# Antibody Fv variants against a Rubrobacteraceae response regulatory domain

The target was a response regulatory domain-containing protein from Rubrobacteraceae.

Target sequence: MERMEADSKPRVLLANEPRSYRQAIASVLRSLRPELEVKEMEPGALDRELRRSVPQLVICSRATPAVRGTAPAWVELYTDHGPLSSVAIGKETSTVSEIDLADILLIVDRAMAR

Starting Fv, numbered sequentially along each chain: VH: QVQLQQSGPELVRPGASVKMSCKASGYTITSFRMHWVKQRPGQALEWIGMIKTASGSTTLNQKFRGKATLNVDKSSNTAYMQLSSLTSEDSAVYYCARHPLFLDYWGQGTTLTVSS VL: DIQMTQSPASLSASVGETVTITCRASENIYKLLTWYQQKQGKSPQLLVYNADLLLEGVPSRFSGSGSGTQFSLKINSLQPEDFGGYFCQHILSTPWTFGGGTKLEVK

Modelled complex:
């Protein structure tokens, strides 16, 4: 218990498109995982934010070289506008077909468990 | 622009089967899940089920197991629902709706009338 | 299954009035609630998702609120085009269920 009081909240950055999906994910995470710090931003601000502070997880529509090289976990939603979303947690990569909010929650839980 | 265009109205006899369609345009149907919803006049909407359009796997409301069958034809960008053993209780408007993170686009509905 | 109880079933109001429609869930659905408008003979149209997020293009006179089991849709300064049906839906778990609907009629 006391160890938790000394730590900052794990951060999740949301920079995916469209903005409505970003807001939906943020709302669900803030409600169901209040222990997380959730920050929404425009995709164009993502690389700059990574230089300032490294989050535990990035959710985006395009995983830039900065995301792939810096974030310990990331999700690329609907890679190449197709049905598959790409997931990387540590050295493991995987895909999720036709991702929904329940899938995203599971991915967040896995990323936070590291 | 994204559209879901559903097949036209159906008038059928009890005991028959019907197959209705939901054609997607403006996106590739296999990108997102598709849901089907029933609306009887003066009644609440009922969720029938969902199909993962890329894999073909389905989740049905238990009430509709044995009644509804969901399919997708990827080559025609079209989802289908078949209703079997029709009764007057199946007379309703049926909607398809796509599900990226929430139901964002709905078809215009297909009216089914089951009468003797 | 999660039951959605919507009230009132019907509501008469004049243009310019403010109205509120409510939904109660039989168990905690957090903020996983959507509101739809359905005009006579038309398909449902999404208004609000995640209880209080307004879909782009929906007039700002619409607002949603609530969490847990109690939810509201408020329409400020009713316009002629706002008359019609309204219903809520949860998306927490299958089966998804809908509220019974509210018919908003001109007085």
């Amino acid at each position: 218990m006391e160890r938790m009081e000394a730590d900052s909240k794990p951060r999740v950055l949301l920079a995916n498109e469209p903005r409505s999906y970003r807001q939906a994910i943020a709302s669900v995470l803030r409600s169901l995982r209040p222990e997380l710090e959730v920050k929404e931003m425009e995709p164009g601000a993502l690389d700059r934010e990574l230089r300032r502070s490294v989050p535990q997880l990035v959710i985006c529509s395009r995983a830039t070289p900065a995301v792939r090289g810096t974030a310990p976990a990331w999700v690329e939603l609907y890679t190449d506008h197709g049905p598959l979303s790409s997931v990387a947690i540590g050295k493991e990569t995987s895909t999720v077909s036709e991702i929904d909010l329940a899938d995203i929650l599971l991915i967040v839980d896995r990323a936070m468990a590291r | 622009q994204v559209q879901l265009q559903q097949s036209g109205p159906e008038l059928v006899r009890p005991g028959a089967s019907v197959k209705m369609s939901c054609k997607a345009s403006g996106y590739t149907i296999t990108s997102f899940r598709m849901h089907w919803v029933k609306q009887r006049p003066g009644q609440a909407l009922e969720w029938i089920g969902m199909i993962k359009t890329a894999s073909g796997s389905t989740t049905l409301n238990q009430k509709f197991r044995g009644k509804a069958t969901l399919n997708v034809d990827k080559s025609s960008n079209t989802a289908y629902m078949q209703l079997s053993s029709l009764t007057s209780e199946d007379s309703a408007v049926y909607y398809c709706a796509r599900h990226p993170l929430f139901l964002d686009y709905w078809g215009q509905g297909t009216t089914l009338t089951v009468s003797s | 299954d999660i039951q959605m109880t919507q009230s009132p079933a019907s509501l008469s109001a004049s243009v310019g009035e403010t109205v509120t429609i409510t939904c109660r869930a039989s168990e905690n659905i957090y903020k996983l609630l959507t509101w739809y408008q359905q005009k006579q003979g038309k398909s449902p149209q999404l208004l609000v998702y995640n209880a209080d997020l307004l879909l782009e293009g929906v007039p700002s006179r619409f607002s949603g609120s609530g969490s847990g089991t109690q939810f509201s849709l408020k329409i400020n300064s009713l316009q002629p085009e706002d008359f019609g049906g309204y219903f809520c839906q949860h998306i927490l778990s299958t089966p998804w269920t809908f509220g019974g609907g509210t018919k908003l009629e001109v007085k």

All structures and effects on binding described here were computational predictions, and none was measured.

## 1. CDR-L1 and light-chain framework

Light-chain Y30→R/Y49→N was predicted to be neutral and was not kept. Light-chain R30 still packed against target L32. The tyrosine at 49 had hydrogen-bonded to target Q23 and the S20 backbone and rested against A24, whereas asparagine only grazed A24. Those bonds were apparently dispensable here, unless the arginine compensated.

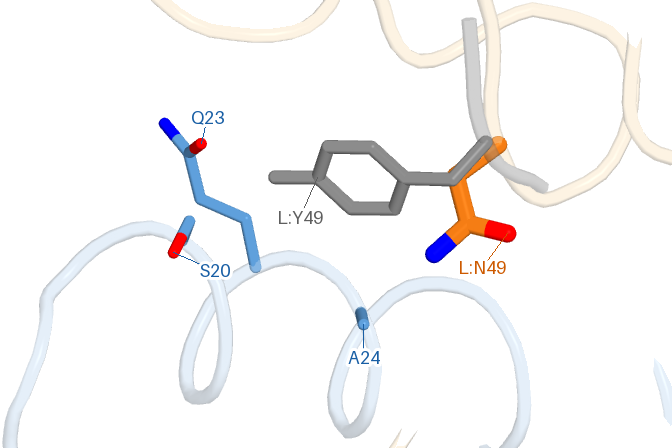
Light-chain Y49→N near target S20, Q23 and A24, with the old side chain gray, the new one orange and target residues blue. The close-ups each come from a single predicted structure, whose polar contacts are dashed; the description keeps to bonds found in a majority of the models.

## 2. CDR-H2 and CDR-H3

Heavy-chain S57→E/H99→S/P100→R ranked far higher and became the working design. Arginine kept the proline's packing on target Y21 and replaced its backbone hydrogen bond to target Y78 with packing. Neither heavy-chain E57 nor S99 made steady contact, but heavy-chain S55 gained a backbone hydrogen bond to target E98, while heavy-chain F32 left Y78. Arginine's long side chain may suit the two aromatic rings, although no edit was isolated.

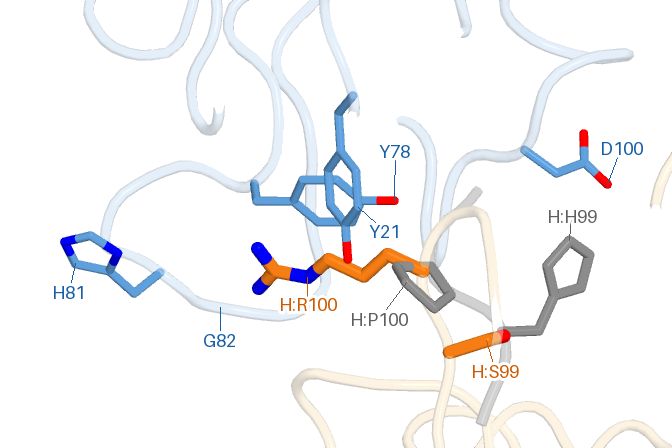
Heavy-chain H99→S/P100→R with target Y21, Y78 and D100.

## 3. CDR-H3

Heavy-chain R100→Y/F102→A was computed to be highly unfavorable and was dropped. Both original residues had packed on target Y21, and the arginine also on Y78. The variant had no reliable binding pose, so the loss could not be traced to particular contacts.

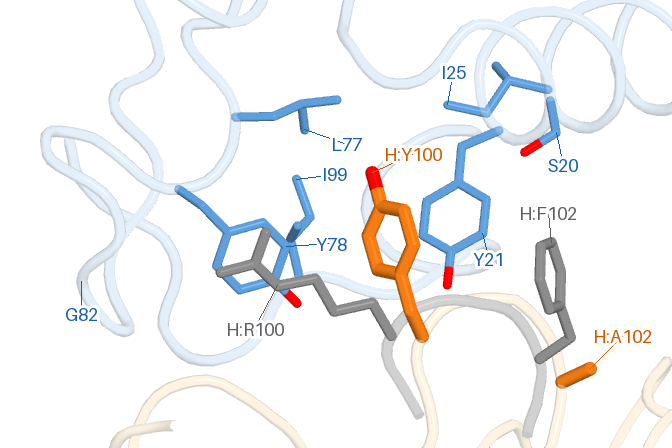
Heavy-chain R100→Y/F102→A with target S20, Y21 and Y78.

## 4. CDR-H3

Heavy-chain L101→W ranked lower, and leucine stayed. Leucine had packed against target Y21 and L101. Tryptophan added target I25 and D100, plus a hydrogen bond to the I99 backbone. The added contacts did not explain the result; the bulky indole may have fitted this largely hydrophobic patch awkwardly.

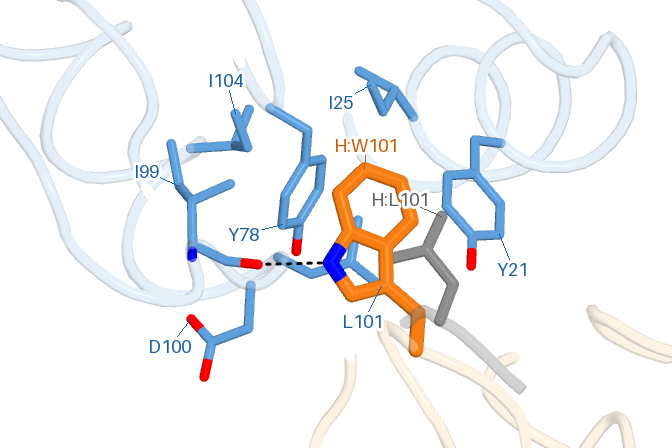
Heavy-chain L101→W with target Y21, I25, I99, D100 and L101.

## 5. CDR-H1 and CDR-H2

Heavy-chain R33→P/A54→I was predicted to destabilize the complex greatly and was discarded. Proline packed on target E98 but lost the arginine's hydrogen bond to the E98 backbone and its salt bridge to target D100. Isoleucine kept the alanine's contacts with target P83 and E98. Heavy-chain S31 and S55 also lost hydrogen bonds, suggesting that one or both edits disturbed the loops despite new polar contacts from heavy-chain K52 and T53.

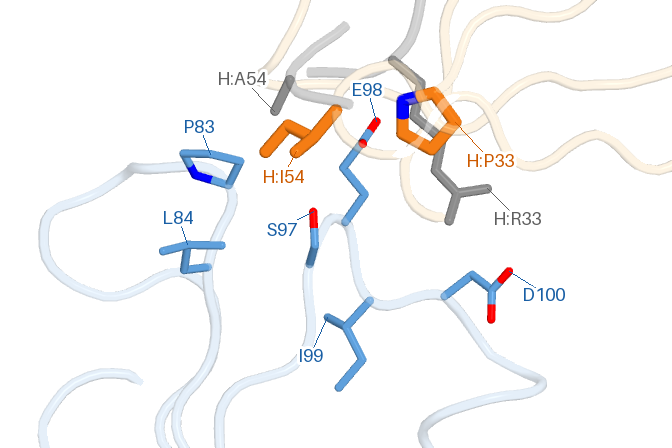
Heavy-chain R33→P/A54→I with target P83, E98 and D100.

## 6. CDR-H3 and CDR-L1

The pairing of heavy-chain D104→F with light-chain K31→R was predicted to be deleterious and was not kept. The aspartate's marginal contact with target Y21 disappeared, while arginine, like lysine, only brushed target S27. Such peripheral changes offered little explanation.

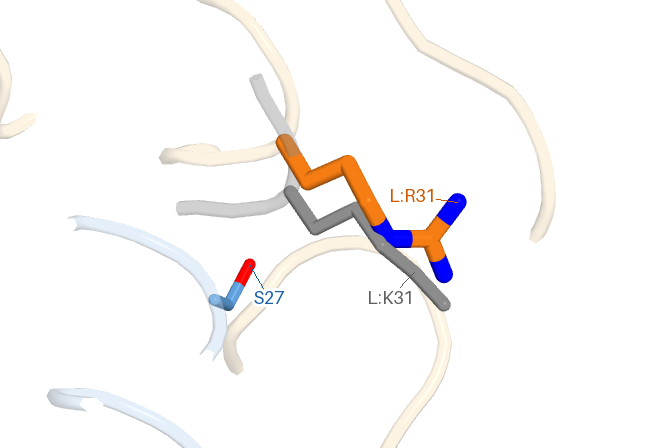
Light-chain K31→R beside target S27.

## 7. CDR-H3

Heavy-chain L101→Y was predicted to be beneficial and joined the working design. Tyrosine retained target Y21 and L101 and extended to A24 and I25. Heavy-chain S31 and F32 gained packing on target G82 and Y21, respectively, although light-chain L32 left target V28. The phenol ring plausibly filled the helical patch better than leucine, without tryptophan's bulk.

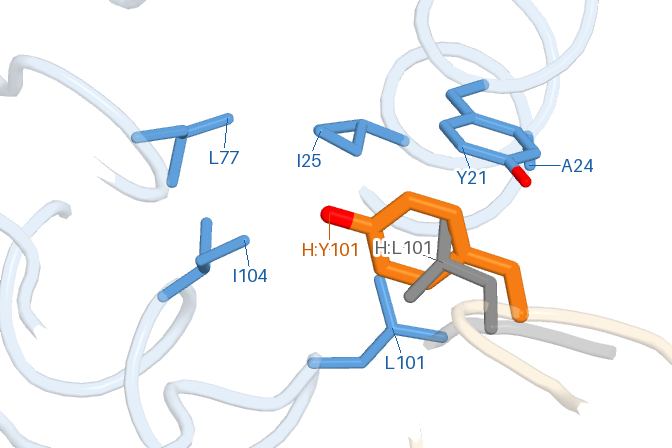
Heavy-chain L101→Y with target Y21, A24, I25 and L101.

## 8. CDR-H2 and CDR-H3

The variant carrying heavy-chain S55→D/Y101→F ranked lower and was set aside. Serine had hydrogen-bonded to target E98 through backbone and side chain; aspartate instead placed a like charge beside it. Phenylalanine traded target A24 for D100 and I104, and heavy-chain F32 and D104 lost their contacts with target Y21. Either edit could have been responsible.

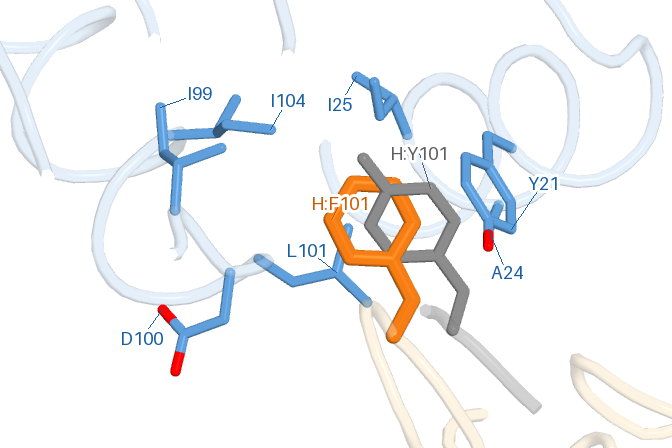
Heavy-chain Y101→F with target Y21, A24, D100 and I104.

## 9. CDR-H3

Heavy-chain R100→P/Y101→L ranked far lower and was not adopted. The packing of these positions on target Y21, Y78 and neighboring helical residues gave way to an uncertain pose. Both edits restored starting residues, so heavy-chain E57 and S99 appeared insufficient to sustain the earlier gains.

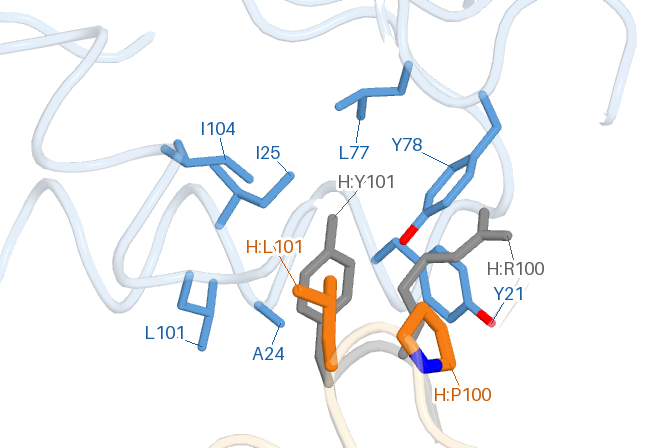
Heavy-chain R100→P/Y101→L with target Y21, A24, I25 and Y78.

## 10. CDR-H3 and CDR-L2

Heavy-chain R98→Y with light-chain L55→F was computed to be strongly unfavorable, leaving the working design unchanged. The arginine's hydrogen bond to target Y21 was lost, as was packing by heavy-chain S31 and F32. Neither new ring made steady target contact. The arginine may have helped position the loops around Y21, but the light-chain edit could also have contributed.

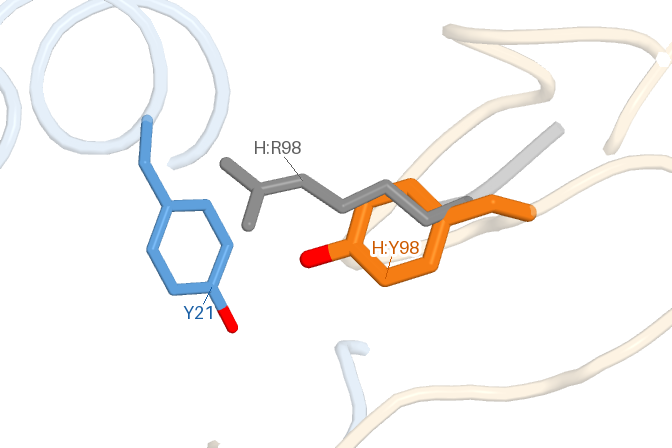
Heavy-chain R98→Y near target Y21.

## 11. CDR-H3

Heavy-chain Y101→F alone was predicted to be strongly deleterious, and tyrosine stayed. The ring again exchanged target A24 for D100 and I104. Heavy-chain S31 and F32 lost packing, and heavy-chain S55 lost its side-chain bond to target E98. The tyrosine hydroxyl therefore seemed important, perhaps for seating the ring, although it showed no hydrogen bond to the target. Variant 8 had fallen less, so its aspartate could not be assumed harmful.

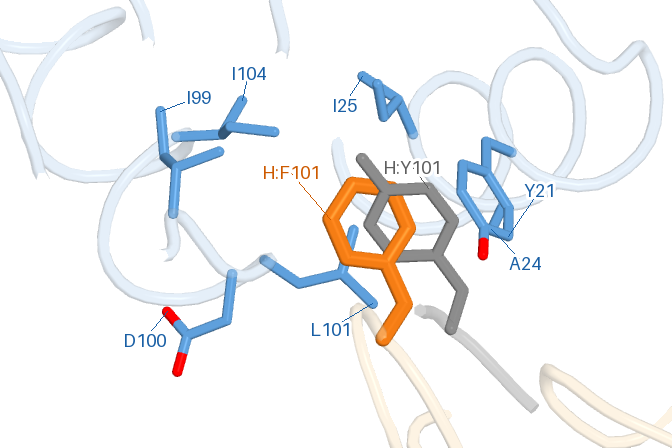
Heavy-chain Y101→F with target A24, I25, D100 and I104.

## 12. CDR-H1 and light-chain framework

Combining heavy-chain F32→Y with light-chain Y49→G gave a far lower-ranking variant, which was dropped. The new tyrosine still packed on target Y21, but glycine gave up packing on target S20 and the hydrogen bond to Q23. Heavy-chain S31 also lost its bond to the target H81 backbone. Since asparagine at light-chain 49 had been tolerated, glycine's missing side chain or the added heavy-chain hydroxyl may have mattered more than the Q23 bond.

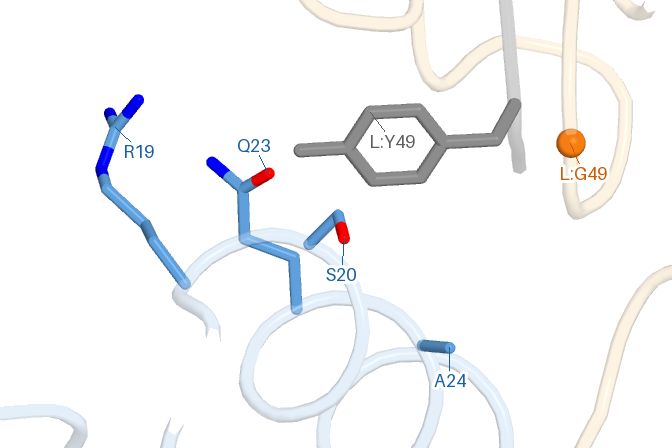
Light-chain Y49→G with target S20, Q23 and A24.

## 13. CDR-H1 and CDR-L2

Heavy-chain R33→Y with light-chain N50→T was predicted to stabilize the complex, and both edits were carried forward. Tyrosine preserved the hydrogen bond to the target E98 backbone and packed on E98 and D100, replacing the D100 salt bridge. Threonine lost asparagine's bond to the target Q23 backbone but packed on A24 as well as S27. Added packing may have outweighed the lost polar interactions, though the two contributions were not separated.

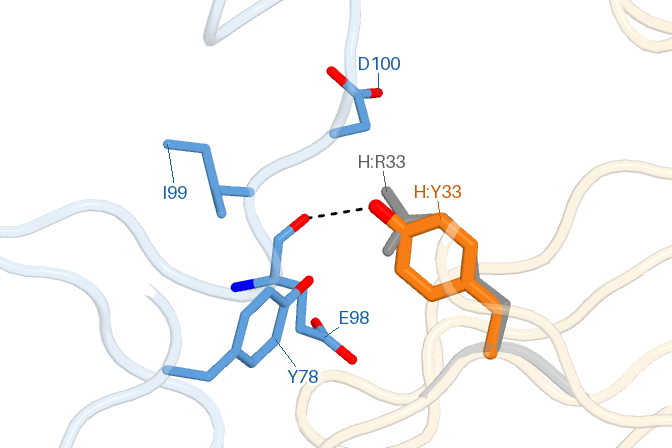
Heavy-chain R33→Y with target E98 and D100.

## 14. CDR-H2, CDR-L2 and light-chain framework

Heavy-chain S55→G together with light-chain Y49→D/L53→Q was computed to be highly unfavorable and was discarded. Glycine kept only the backbone bond to target E98. Aspartate merely skimmed target S20, Q23 and A24, where tyrosine had packed and hydrogen-bonded. Glutamine retained leucine's packing on Q23 and added a hydrogen bond, which apparently did not offset the other changes.

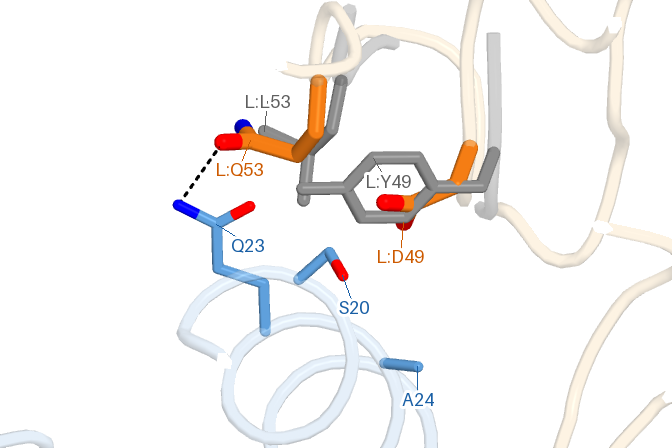
Light-chain Y49→D/L53→Q with target S20, Q23 and A24.

## 15. CDR-H3

Heavy-chain R100→Q ranked lower, so arginine remained. Glutamine packed on the same target residues, Y21 and Y78, so the contacts alone did not explain the difference. Arginine's greater reach or its positive charge, which can interact with aromatic rings, may have been the advantage.

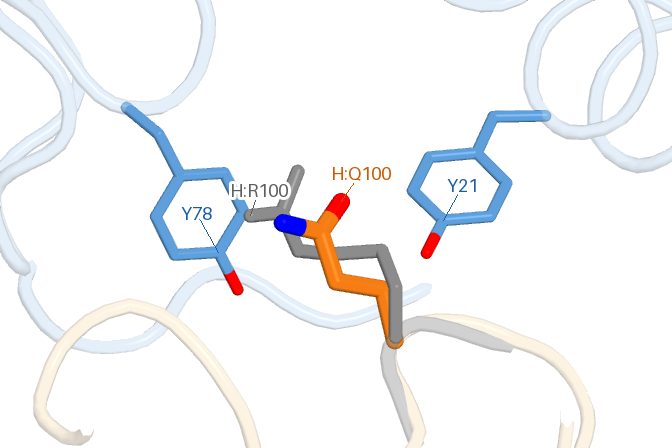
Heavy-chain R100→Q with target Y21 and Y78.

## 16. CDR-H2

Heavy-chain K52→N was predicted to destabilize the complex severely and was not kept. Asparagine still packed on target E98, and heavy-chain T53 gained a hydrogen bond there. However, heavy-chain S55 lost its bonds to E98, and heavy-chain S31 its bond to the target H81 backbone. Lysine's length and charge probably helped hold the loop against this acidic stretch.

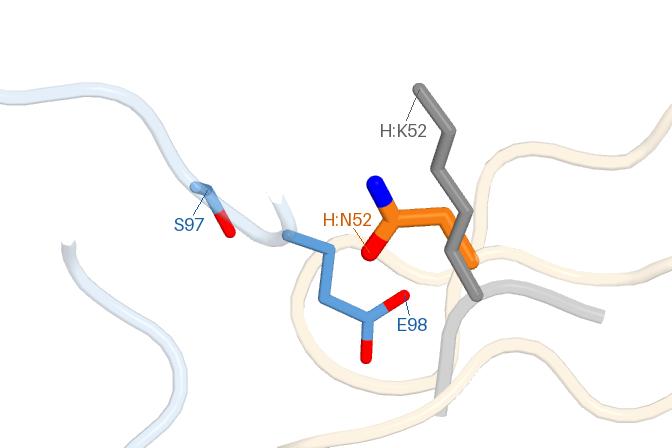
Heavy-chain K52→N with target S97 and E98.

## 17. CDR-H1, CDR-H3 and CDR-L2

Heavy-chain Y33→F/F102→L with light-chain L53→I ranked about level with the working design, which was retained. Heavy-chain F33 packed on target E98 and D100 without the hydrogen bond. Heavy-chain L102 kept target S20 and A24 but lost Y21, and light-chain I53 stayed on target Q23. Heavy-chain R98 lost its bond to Y21, while heavy-chain K52 gained a salt bridge to D100, so losses and gains may have balanced.

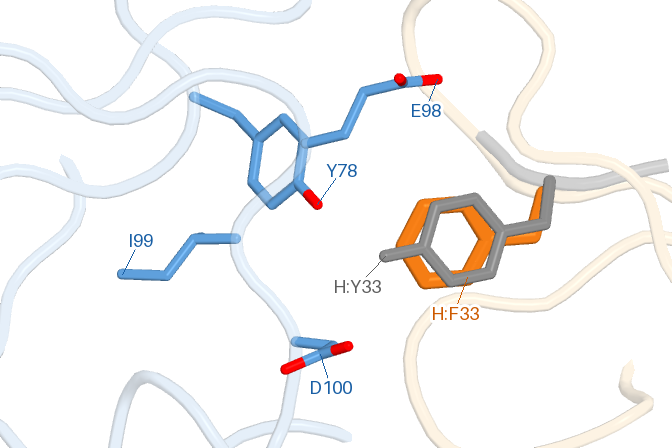
Heavy-chain Y33→F with target E98 and D100.

## Final design and target preferences

The best design was variant 13, which ranked far higher than the start and had a confidently predicted interface. It carried heavy-chain R33→Y/S57→E/H99→S/P100→R/L101→Y and light-chain N50→T.

Final sequence: VH: QVQLQQSGPELVRPGASVKMSCKASGYTITSFYMHWVKQRPGQALEWIGMIKTASGETTLNQKFRGKATLNVDKSSNTAYMQLSSLTSEDSAVYYCARSRYFLDYWGQGTTLTVSS VL: DIQMTQSPASLSASVGETVTITCRASENIYKLLTWYQQKQGKSPQLLVYTADLLLEGVPSRFSGSGSGTQFSLKINSLQPEDFGGYFCQHILSTPWTFGGGTKLEVK

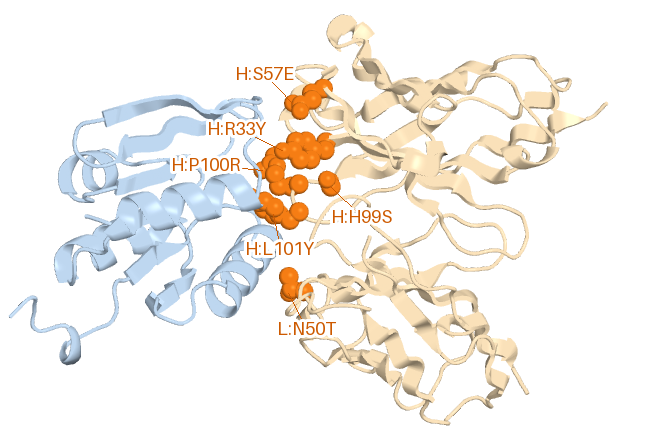
The final complex, with the target pale blue, the binder pale orange and side chains that differ from the start as orange spheres.

The predictions favored a heavy chain that gripped two target sites. Around target Y21, single edits supported arginine over glutamine at heavy-chain 100, also reaching target Y78, and tyrosine over leucine, phenylalanine or tryptophan at 101. Heavy-chain F32, R98, F102 and D104 completed this site.

At target E98, the predictions favored lysine over asparagine at heavy-chain 52, beside hydrogen bonds from heavy-chain T53, A54 and S55. An aromatic ring was accommodated at heavy-chain 33, where a salt bridge was not required. Light-chain Y49, T50 and L53 covered the target helix from S20 to S27.

Edits to avoid on weaker evidence, since they ranked far lower only in combinations, included proline at heavy-chain 33 or 100, tyrosine at heavy-chain 98, alanine at heavy-chain 102, and glycine or aspartate at light-chain 49. Extra contacts alone did not ensure better predicted binding.